Designing a minibinder against the ARD1 subunit from Hexamitinae

An arginine stands out at this site, a positive charge on a target helix that also presents leucines and a valine. The target is the ARD1 subunit of an N-terminal acetyltransferase complex from Hexamitinae, possibly just one domain of it, and the binder is a helical protein of 94 residues.

Target sequence: MFSIRRFNSSDIPQMQQINLQCLPENYSLRYWLQHLVLWPECSYVAVIDNEVIGYIMGKCEDGHGHITSVAVLNDYRCMGVANRLMVHVHRAMKESWKVKHCTLHVRKSNNVAIHLYQDLCGYKEKEIDAGYFADGEDAWKMTCQFE

Starting binder: NELIEKFKEFLKEISEFVDKKKNGYKFPKEEEKEIVKEFKEKLEKILEKMESGKYDKKKIAEFLMDNADKLEPIFFNYNSPAMKIFLELIDLLQ

A model of the two together, with the target as the first chain:
Amino acid sequence: MFSIRRFNSSDIPQMQQINLQCLPENYSLRYWLQHLVLWPECSYVAVIDNEVIGYIMGKCEDGHGHITSVAVLNDYRCMGVANRLMVHVHRAMKESWKVKHCTLHVRKSNNVAIHLYQDLCGYKEKEIDAGYFADGEDAWKMTCQFE
Amino acid sequence: NELIEKFKEFLKEISEFVDKKKNGYKFPKEEEKEIVKEFKEKLEKILEKMESGKYDKKKIAEFLMDNADKLEPIFFNYNSPAMKIFLELIDLLQ
Repeated sequence: MFSIRRFNSSDIPQMQQINLQCLPENYSLRYWLQHLVLWPECSYVAVIDNEVIGYIMGKCEDGHGHITSVAVLNDYRCMGVANRLMVHVHRAMKESWKVKHCTLHVRKSNNVAIHLYQDLCGYKEKEIDAGYFADGEDAWKMTCQFE
Repeated sequence: NELIEKFKEFLKEISEFVDKKKNGYKFPKEEEKEIVKEFKEKLEKILEKMESGKYDKKKIAEFLMDNADKLEPIFFNYNSPAMKIFLELIDLLQ
């Protein structure tokens, strides 16, 4: 069983290690801290026995939410971790930030993540953002309407 | 108060980095010492304001955040405990 809580700065080394193992998009310390300081309610970790096994990093700017990054360690995938992380961040965006929708970018080739976002997390609107990723891969820009 | 005491602990570690020639069998480069020294001077002014009761936690956290990318590689390269204390300060400022 895993639990979910807001991340604190001491989680950053573990979050960074998960990010480096799982995703080609990597972040400086300043960028992790920016999310903690500017949007403290919008980022969470999933934890088992004091070990961080997944994270979600989100923000709210200009009246809408955005998911910056989400990753779960391979050994803990398919346990509903990412969906539960998304539920927590969506609740904070709706209740604390009063935004009406949230967007994210996902690699066009990442069918597992697209299924998760579209079919489980409510990201029903999508459009191509051509060449979005640094290596030139297109993104689906997906939107979840909160009402 | 806990925040002020942690800030003093941080300043002590920063001062030891600037003033000592030994950091785990390495000597800091002059440019690295100047970066940390400039940061230390700003921290001293912030501590004075905190002790007088004239401080804004959010602004202090943003100041620390703005310096993180410059300081992290320096403290990591010399195995300094200052980075752990830096992160603890961010949490106390929330």

All structures here, and all verdicts on whether a mutation helps, harms or maintains binding, come from computation rather than measurement. Each design is built on the best design so far and compared with it, and mutations are always in the binder.

1. Asp69 to Gly. The aspartate, on binder helix 3, hydrogen bonds to target Ser28 and the backbone of Arg30, and also rests against that arginine. The design comes out behind in the prediction, with no reliable placement on the target. Glycine has no side chain to make those bonds and may also loosen the helix. The starting binder stays.

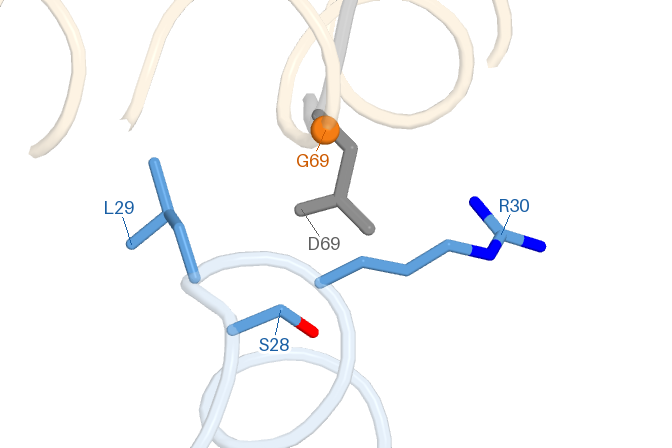
Asp69 to Gly beside target Ser28, Leu29 and Arg30, with the old side chain in gray, the new residue in orange and target residues in blue. The close-ups each come from a single predicted structure, whose polar contacts are dashed; the text counts only contacts that most of the models share.

2. Phe86 to Lys and Ile90 to Asp. Both original residues lie on helix 4 against target Leu33, and Ile90 also meets Ser9. In the prediction this pair comes out far behind, and its docking is uncertain. Putting charges against a leucine is probably costly, though the two effects cannot be separated.

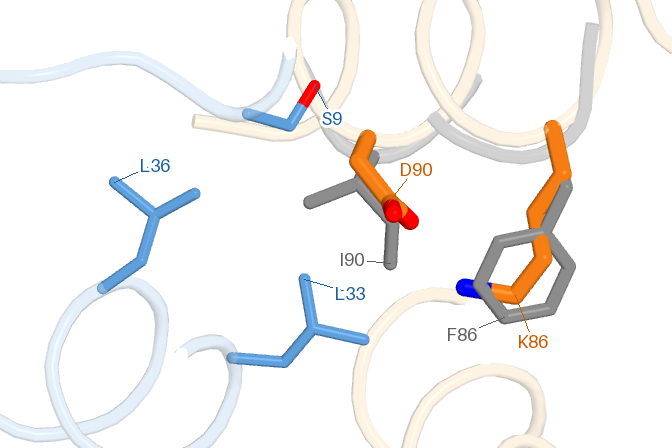
Phe86 to Lys and Ile90 to Asp, laid onto the earlier design's pose near target Ser9, Leu33 and Leu36.

3. Asp66 to Glu. This helix 3 aspartate forms a salt bridge with target Arg30. The prediction puts the design about level, so the starting binder is kept. The longer glutamate only grazes Arg30, while binder Ala68 picks up contact with the arginine and Ile90 with target Val37. Either the salt bridge is dispensable or these gains offset it.

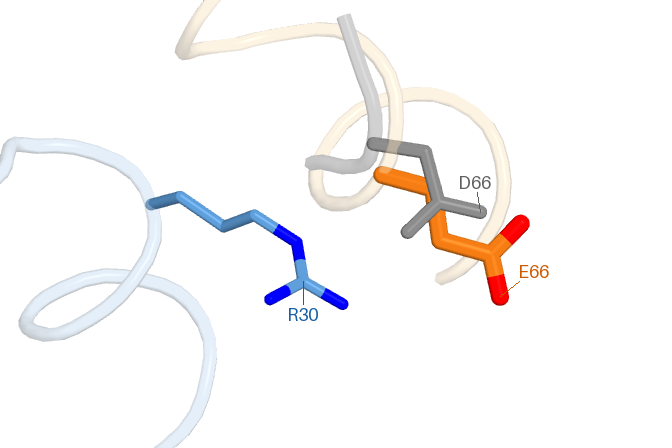
Asp66 to Glu beside target Arg30.

4. Glu62 to Phe and Asp66 to Asn. On helix 3, Glu62 just brushes target Val37 and Leu38, and Asp66 has its salt bridge to Arg30. Together the mutations come out ahead in the prediction and are carried forward. Phe62 covers the valine and leucine, and Asn66 hydrogen bonds to Arg30, although binder Asp69 loses its hydrogen bonds. Better hydrophobic burial is a plausible cause, but neither mutation is tested alone.

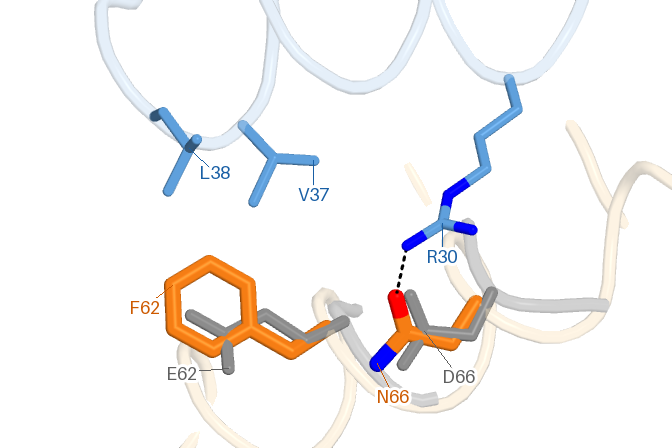
Glu62 to Phe and Asp66 to Asn with target Arg30, Val37 and Leu38.

5. Ile90 to Val and Asp91 to Gln. On helix 4, Ile90 touches target Ser9 and Leu33, while Asp91 touches Asn8 and hydrogen bonds to Ser9's side chain and backbone. The prediction places this design ahead, making it the best design so far. Val90 keeps Leu33, and Gln91 keeps Asn8 and the bond to Ser9's backbone. The contacts thin out, so they do not explain the gain.

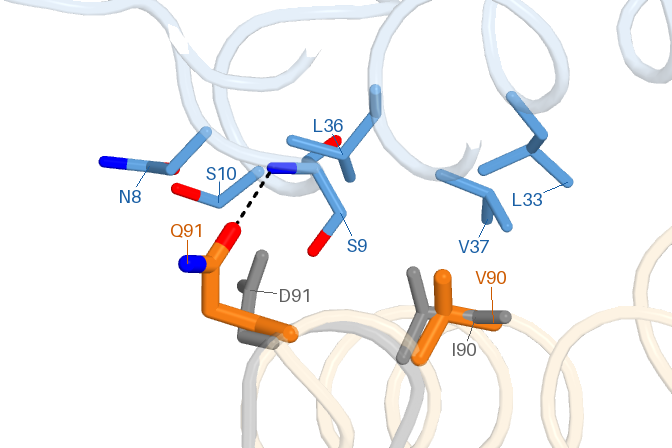
Ile90 to Val and Asp91 to Gln near target Asn8, Ser9 and Leu33.

6. Phe10 to Met. This phenylalanine is on helix 1 and has no lasting contact with the target. The design comes out ahead in the prediction, and the mutation is kept. Methionine makes no lasting contact either, so any benefit is presumably indirect, perhaps through the packing of the binder's own helices.

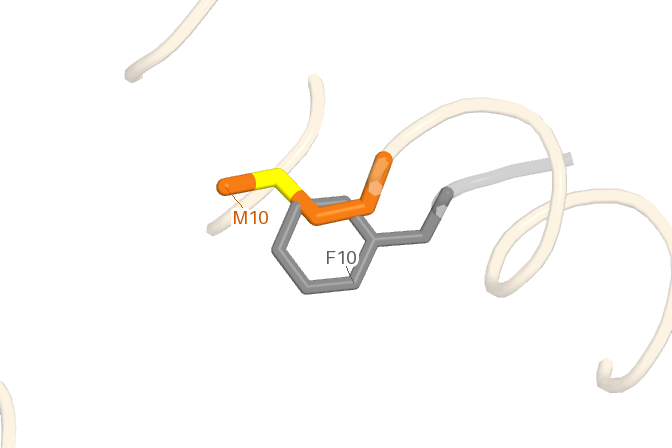
Phe10 to Met, with no target residue close enough to be drawn.

7. Glu30 to Lys, Lys59 to Glu and Asp69 to Asn. Binder Glu30 (helix 2) and Lys59 (helix 3) have no steady target contacts, while Asp69 by now forms a salt bridge with target Arg30. The combination comes out behind in the prediction and is dropped. Asn69 trades the bridge for hydrogen bonds to Ser28 and Arg30's backbone, and binder Met65 reaches the arginine. The two charge reversals still make no steady contact, but they could affect the binder itself, so the loss cannot be pinned on Asn69.

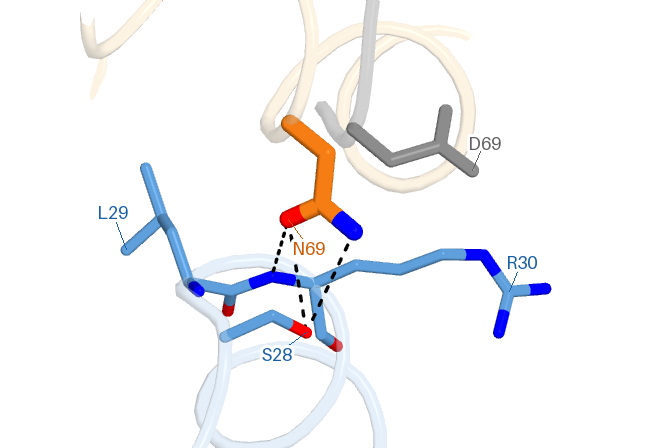
Asp69 to Asn beside target Ser28, Leu29 and Arg30.

8. Met65 to Tyr and Asn79 to Asp. Met65, on helix 3, nestles among target Leu33, Gln34 and Val37, and the loop residue Asn79 skims Pro13. This design lands behind in the prediction. Yet Tyr65 adds Arg30 and Leu38 to its contacts and hydrogen bonds to Gln34. Asp79 drifts off the target, and binder Glu72 gives up its packing with Leu29 as Phe75 moves in. The ring may shift the fit or the loop may suffer; either way, broader contact does not ensure a gain.

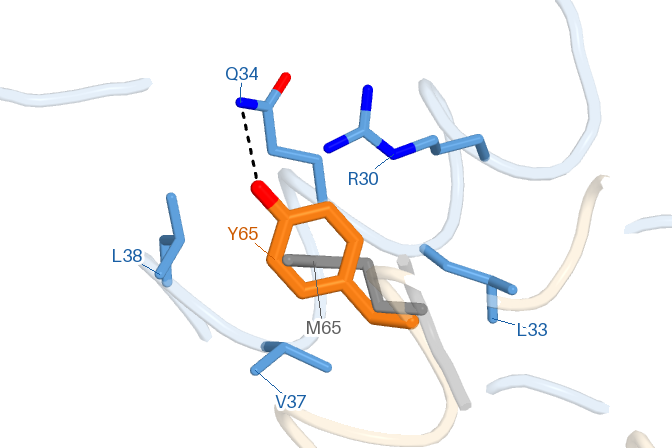
Met65 to Tyr among target Arg30, Leu33, Gln34, Val37 and Leu38.

9. Glu72 to Ala. The glutamate, on helix 3, leans on target Leu29 and hydrogen bonds to its backbone. Shortening it leaves the design behind in the prediction. Alanine hardly reaches Leu29, and new hydrogen bonds from binder Asp69 to Ser28 and Leu29's backbone apparently fail to compensate.

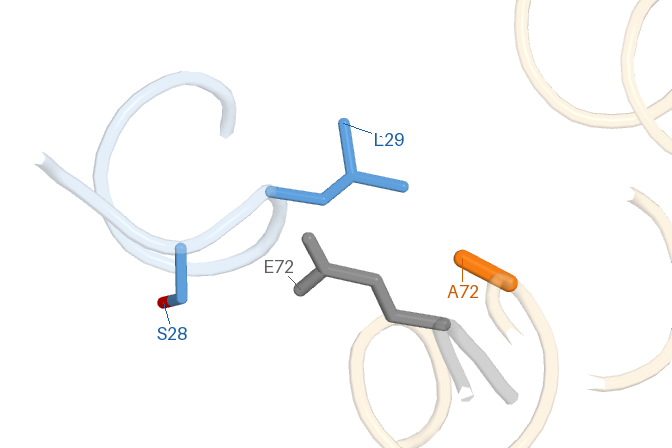
Glu72 to Ala next to target Ser28 and Leu29.

10. Asn66 to Ile and Tyr78 to Phe. Asn66 hydrogen bonds to target Arg30. Tyr78, in a binder loop, sits against Ile12, Pro13, Gln16 and Leu29 and hydrogen bonds to Leu29's backbone. The design comes out far behind in the prediction. Ile66 merely rests on Arg30, Phe78 loses Ile12 and the backbone bond, and binder Phe62 leaves Val37 and Leu38. Both mutations remove polar groups that probably hold the binder in position.

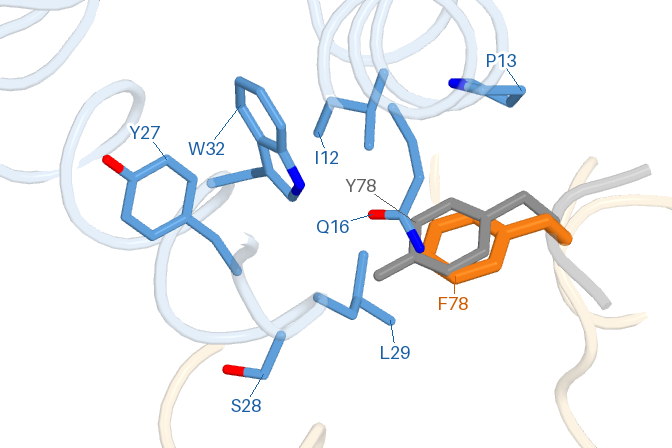
Tyr78 to Phe with target Ile12, Pro13, Gln16 and Leu29.

11. Phe62 to Leu and Phe86 to Ala. The first ring covers target Val37 and Leu38, and the second lies on Leu33. Here the prediction puts the design well behind. Leu62 keeps only Val37, Ala86 has no steady contact, and binder Leu87 shifts from Ser9 and Pro13 to Leu33. Lost hydrophobic cover is the likely cause, which also fits the result when Phe86 is replaced in design 2.

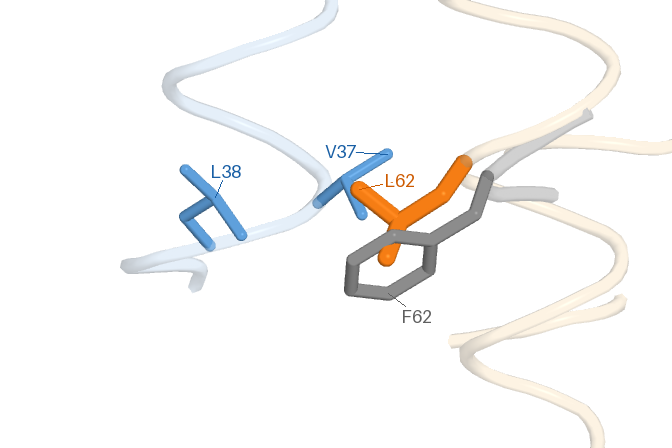
Phe62 to Leu beside target Val37 and Leu38.

12. Met65 to Ile and Tyr78 to Lys. Met65 touches target Leu33, Gln34 and Val37, while Tyr78 spans Ile12, Pro13, Gln16 and Leu29. The pair comes out behind in the prediction. Ile65 keeps methionine's partners and adds Arg30, but Lys78 holds only Pro13 and loses the bond to Leu29's backbone. That makes the missing tyrosine the likelier cause, though it is not isolated.

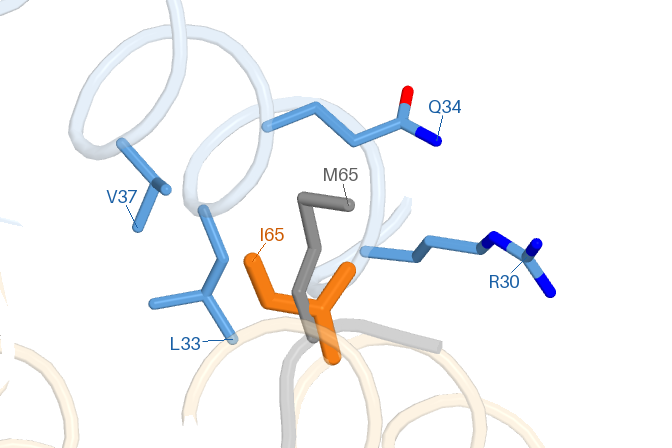
Met65 to Ile among target Arg30, Leu33, Gln34 and Val37.

13. Asp69 to Trp and Gln94 to Glu. Asp69 has its salt bridge to target Arg30, and Gln94, the binder's last residue, touches Leu36. The prediction leaves this design far behind, without a dependable binding arrangement. Tryptophan may be too bulky for the polar spot beside Arg30, and glutamate brings a charge next to a leucine; either could contribute.

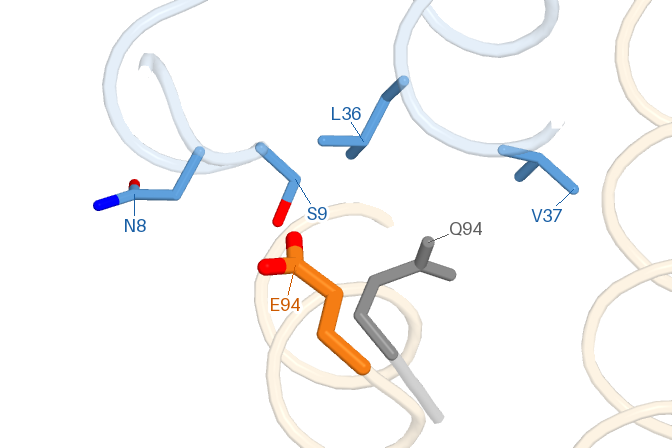
Gln94 to Glu near target Asn8, Ser9, Leu36 and Val37.

14. Lys70 to Ala. This helix 3 lysine makes no steady contact with the target. The design comes out behind in the prediction, so design 6 remains the best design so far. Alanine makes no steady contact either, and the interface offers no explanation for the loss.

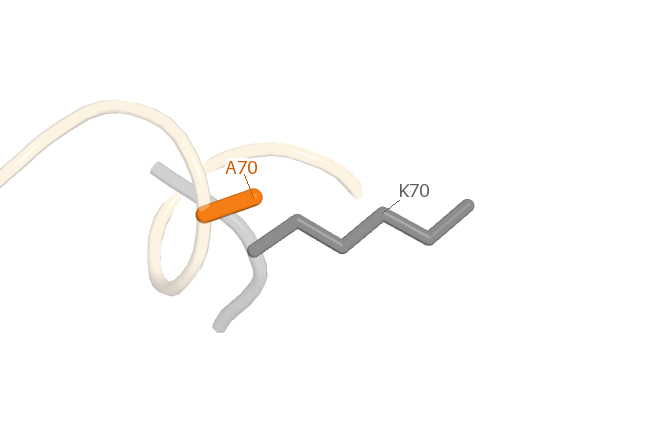
Lys70 to Ala, with no target residue near enough to be shown.

15. Phe62 to Met, Asp69 to Asn and Gln94 to Val. Phe62 covers target Val37 and Leu38, Asp69 pairs with Arg30, and Gln94 touches Leu36. The trio comes out ahead in the prediction and is carried forward. Met62 keeps both partners, Asn69 hydrogen bonds to Ser28 and Arg30's backbone, and Val94 reaches Val37 as well as Leu36. Binder Met65 also gains Arg30, and Phe86 gains Leu29. Extra hydrophobic contact may be what helps. Asn69 also appears in design 7, so its own effect is unresolved.

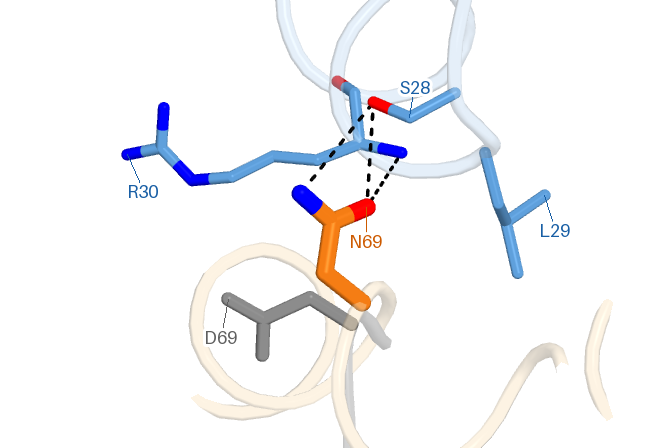
Asp69 to Asn near target Ser28, Leu29 and Arg30.

16. Ala68 to Glu. The small helix 3 residue touches target Leu29 and Arg30. With glutamate the design moves ahead in the prediction and becomes the best design so far. Glu68 keeps those contacts, extends to Leu33 and forms a salt bridge with Arg30. Nearby hydrogen bonds rearrange, with binder Met65 and Asn66 bonding to Arg30 through backbone atoms and Asn69 releasing Ser28. Glutamate probably suits this spot because its carbon chain lies along the leucines while its tip meets the positive charge.

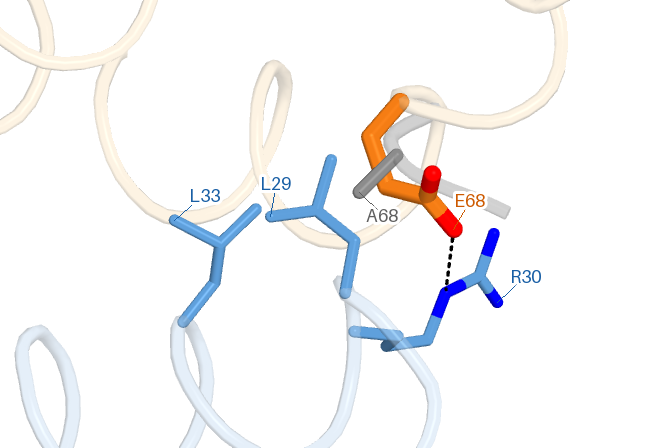
Ala68 to Glu with target Leu29, Arg30 and Leu33.

17. Asn79 to Ile. This loop asparagine only skims target Pro13. In the prediction the design comes out far behind. Ile79 has no steady contact, and Arg30 loses its salt bridge to binder Glu68 and its hydrogen bonds with Met65 and Asn66. Asparagine may shape the loop in a way that positions the whole binder, which would also fit design 8.

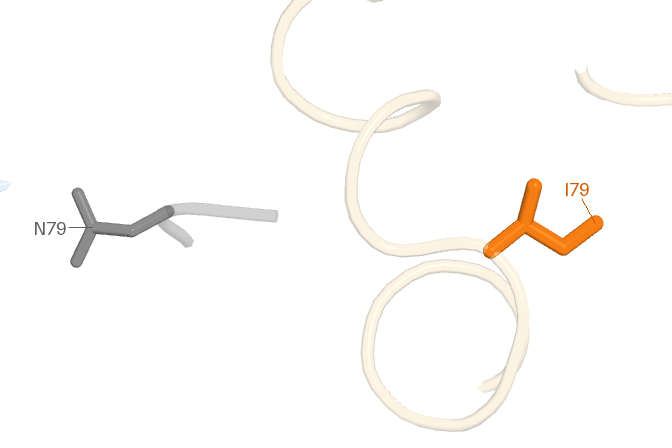
Asn79 to Ile, with the old binder laid onto the new pose and no target residue close enough to be drawn.

18. Glu68 to Lys. The glutamate lies along target Leu29 and Leu33 and forms the salt bridge with Arg30. Reversing its charge puts the design far behind in the prediction, and no trustworthy docking emerges. Lysine probably repels the arginine. With neutral alanine also behind glutamate, this supports a preference for negative charge here.

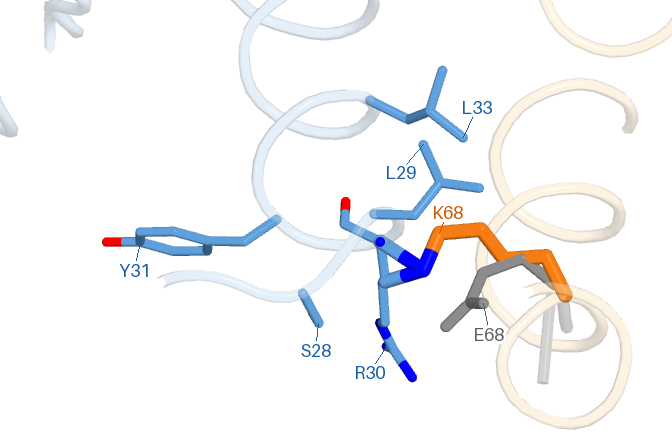
Glu68 to Lys near target Leu29, Arg30 and Leu33.

The best overall is design 16, which comes out far ahead of the starting binder in the prediction and has a confidently modelled interface. It carries Phe10 to Met, Glu62 to Met, Asp66 to Asn, Ala68 to Glu, Asp69 to Asn, Ile90 to Val, Asp91 to Gln and Gln94 to Val.

Final binder: NELIEKFKEMLKEISEFVDKKKNGYKFPKEEEKEIVKEFKEKLEKILEKMESGKYDKKKIAMFLMNNENKLEPIFFNYNSPAMKIFLELVQLLV

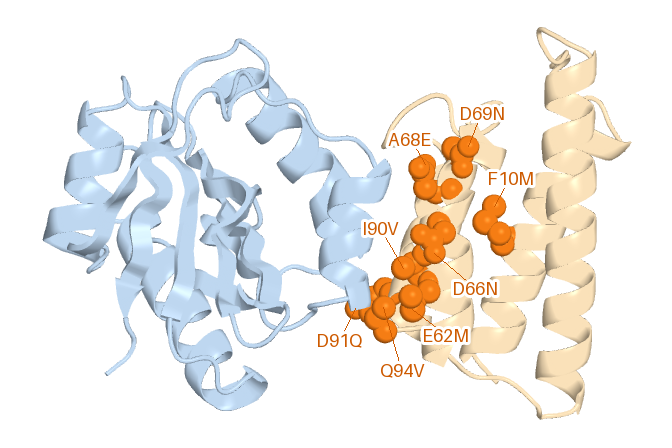
The final complex, with the target in pale blue, the binder in pale orange and the side chains that differ from the start as orange spheres.

For this target, the predictions favor a polar cluster around Arg30 and hydrophobic cover for the leucines and valine nearby. The clearest preference is glutamate at binder position 68, supported by modest polar side chains such as asparagine at 66 and 69. Binder Met62, Met65, Phe86, Val90 and Val94 together cover target Leu33, Leu36, Val37 and Leu38. Binder Tyr78 supplies both a ring against target Ile12, Pro13 and Gln16 and a hydrogen bond to Leu29's backbone, while Leu87 and Gln91 hold target Ser9.

The predictions argue against lysine at binder position 68, glycine at 69, alanine at 72 and isoleucine at 79. On less direct evidence from combined mutations, they also disfavor a bulky ring at 69, charges facing target Leu33, shrinking Phe86 and replacing Tyr78. Positions outside the contact surface deserve attention too, since methionine at 10 and lysine at 70 are both preferred without any steady contact with the target.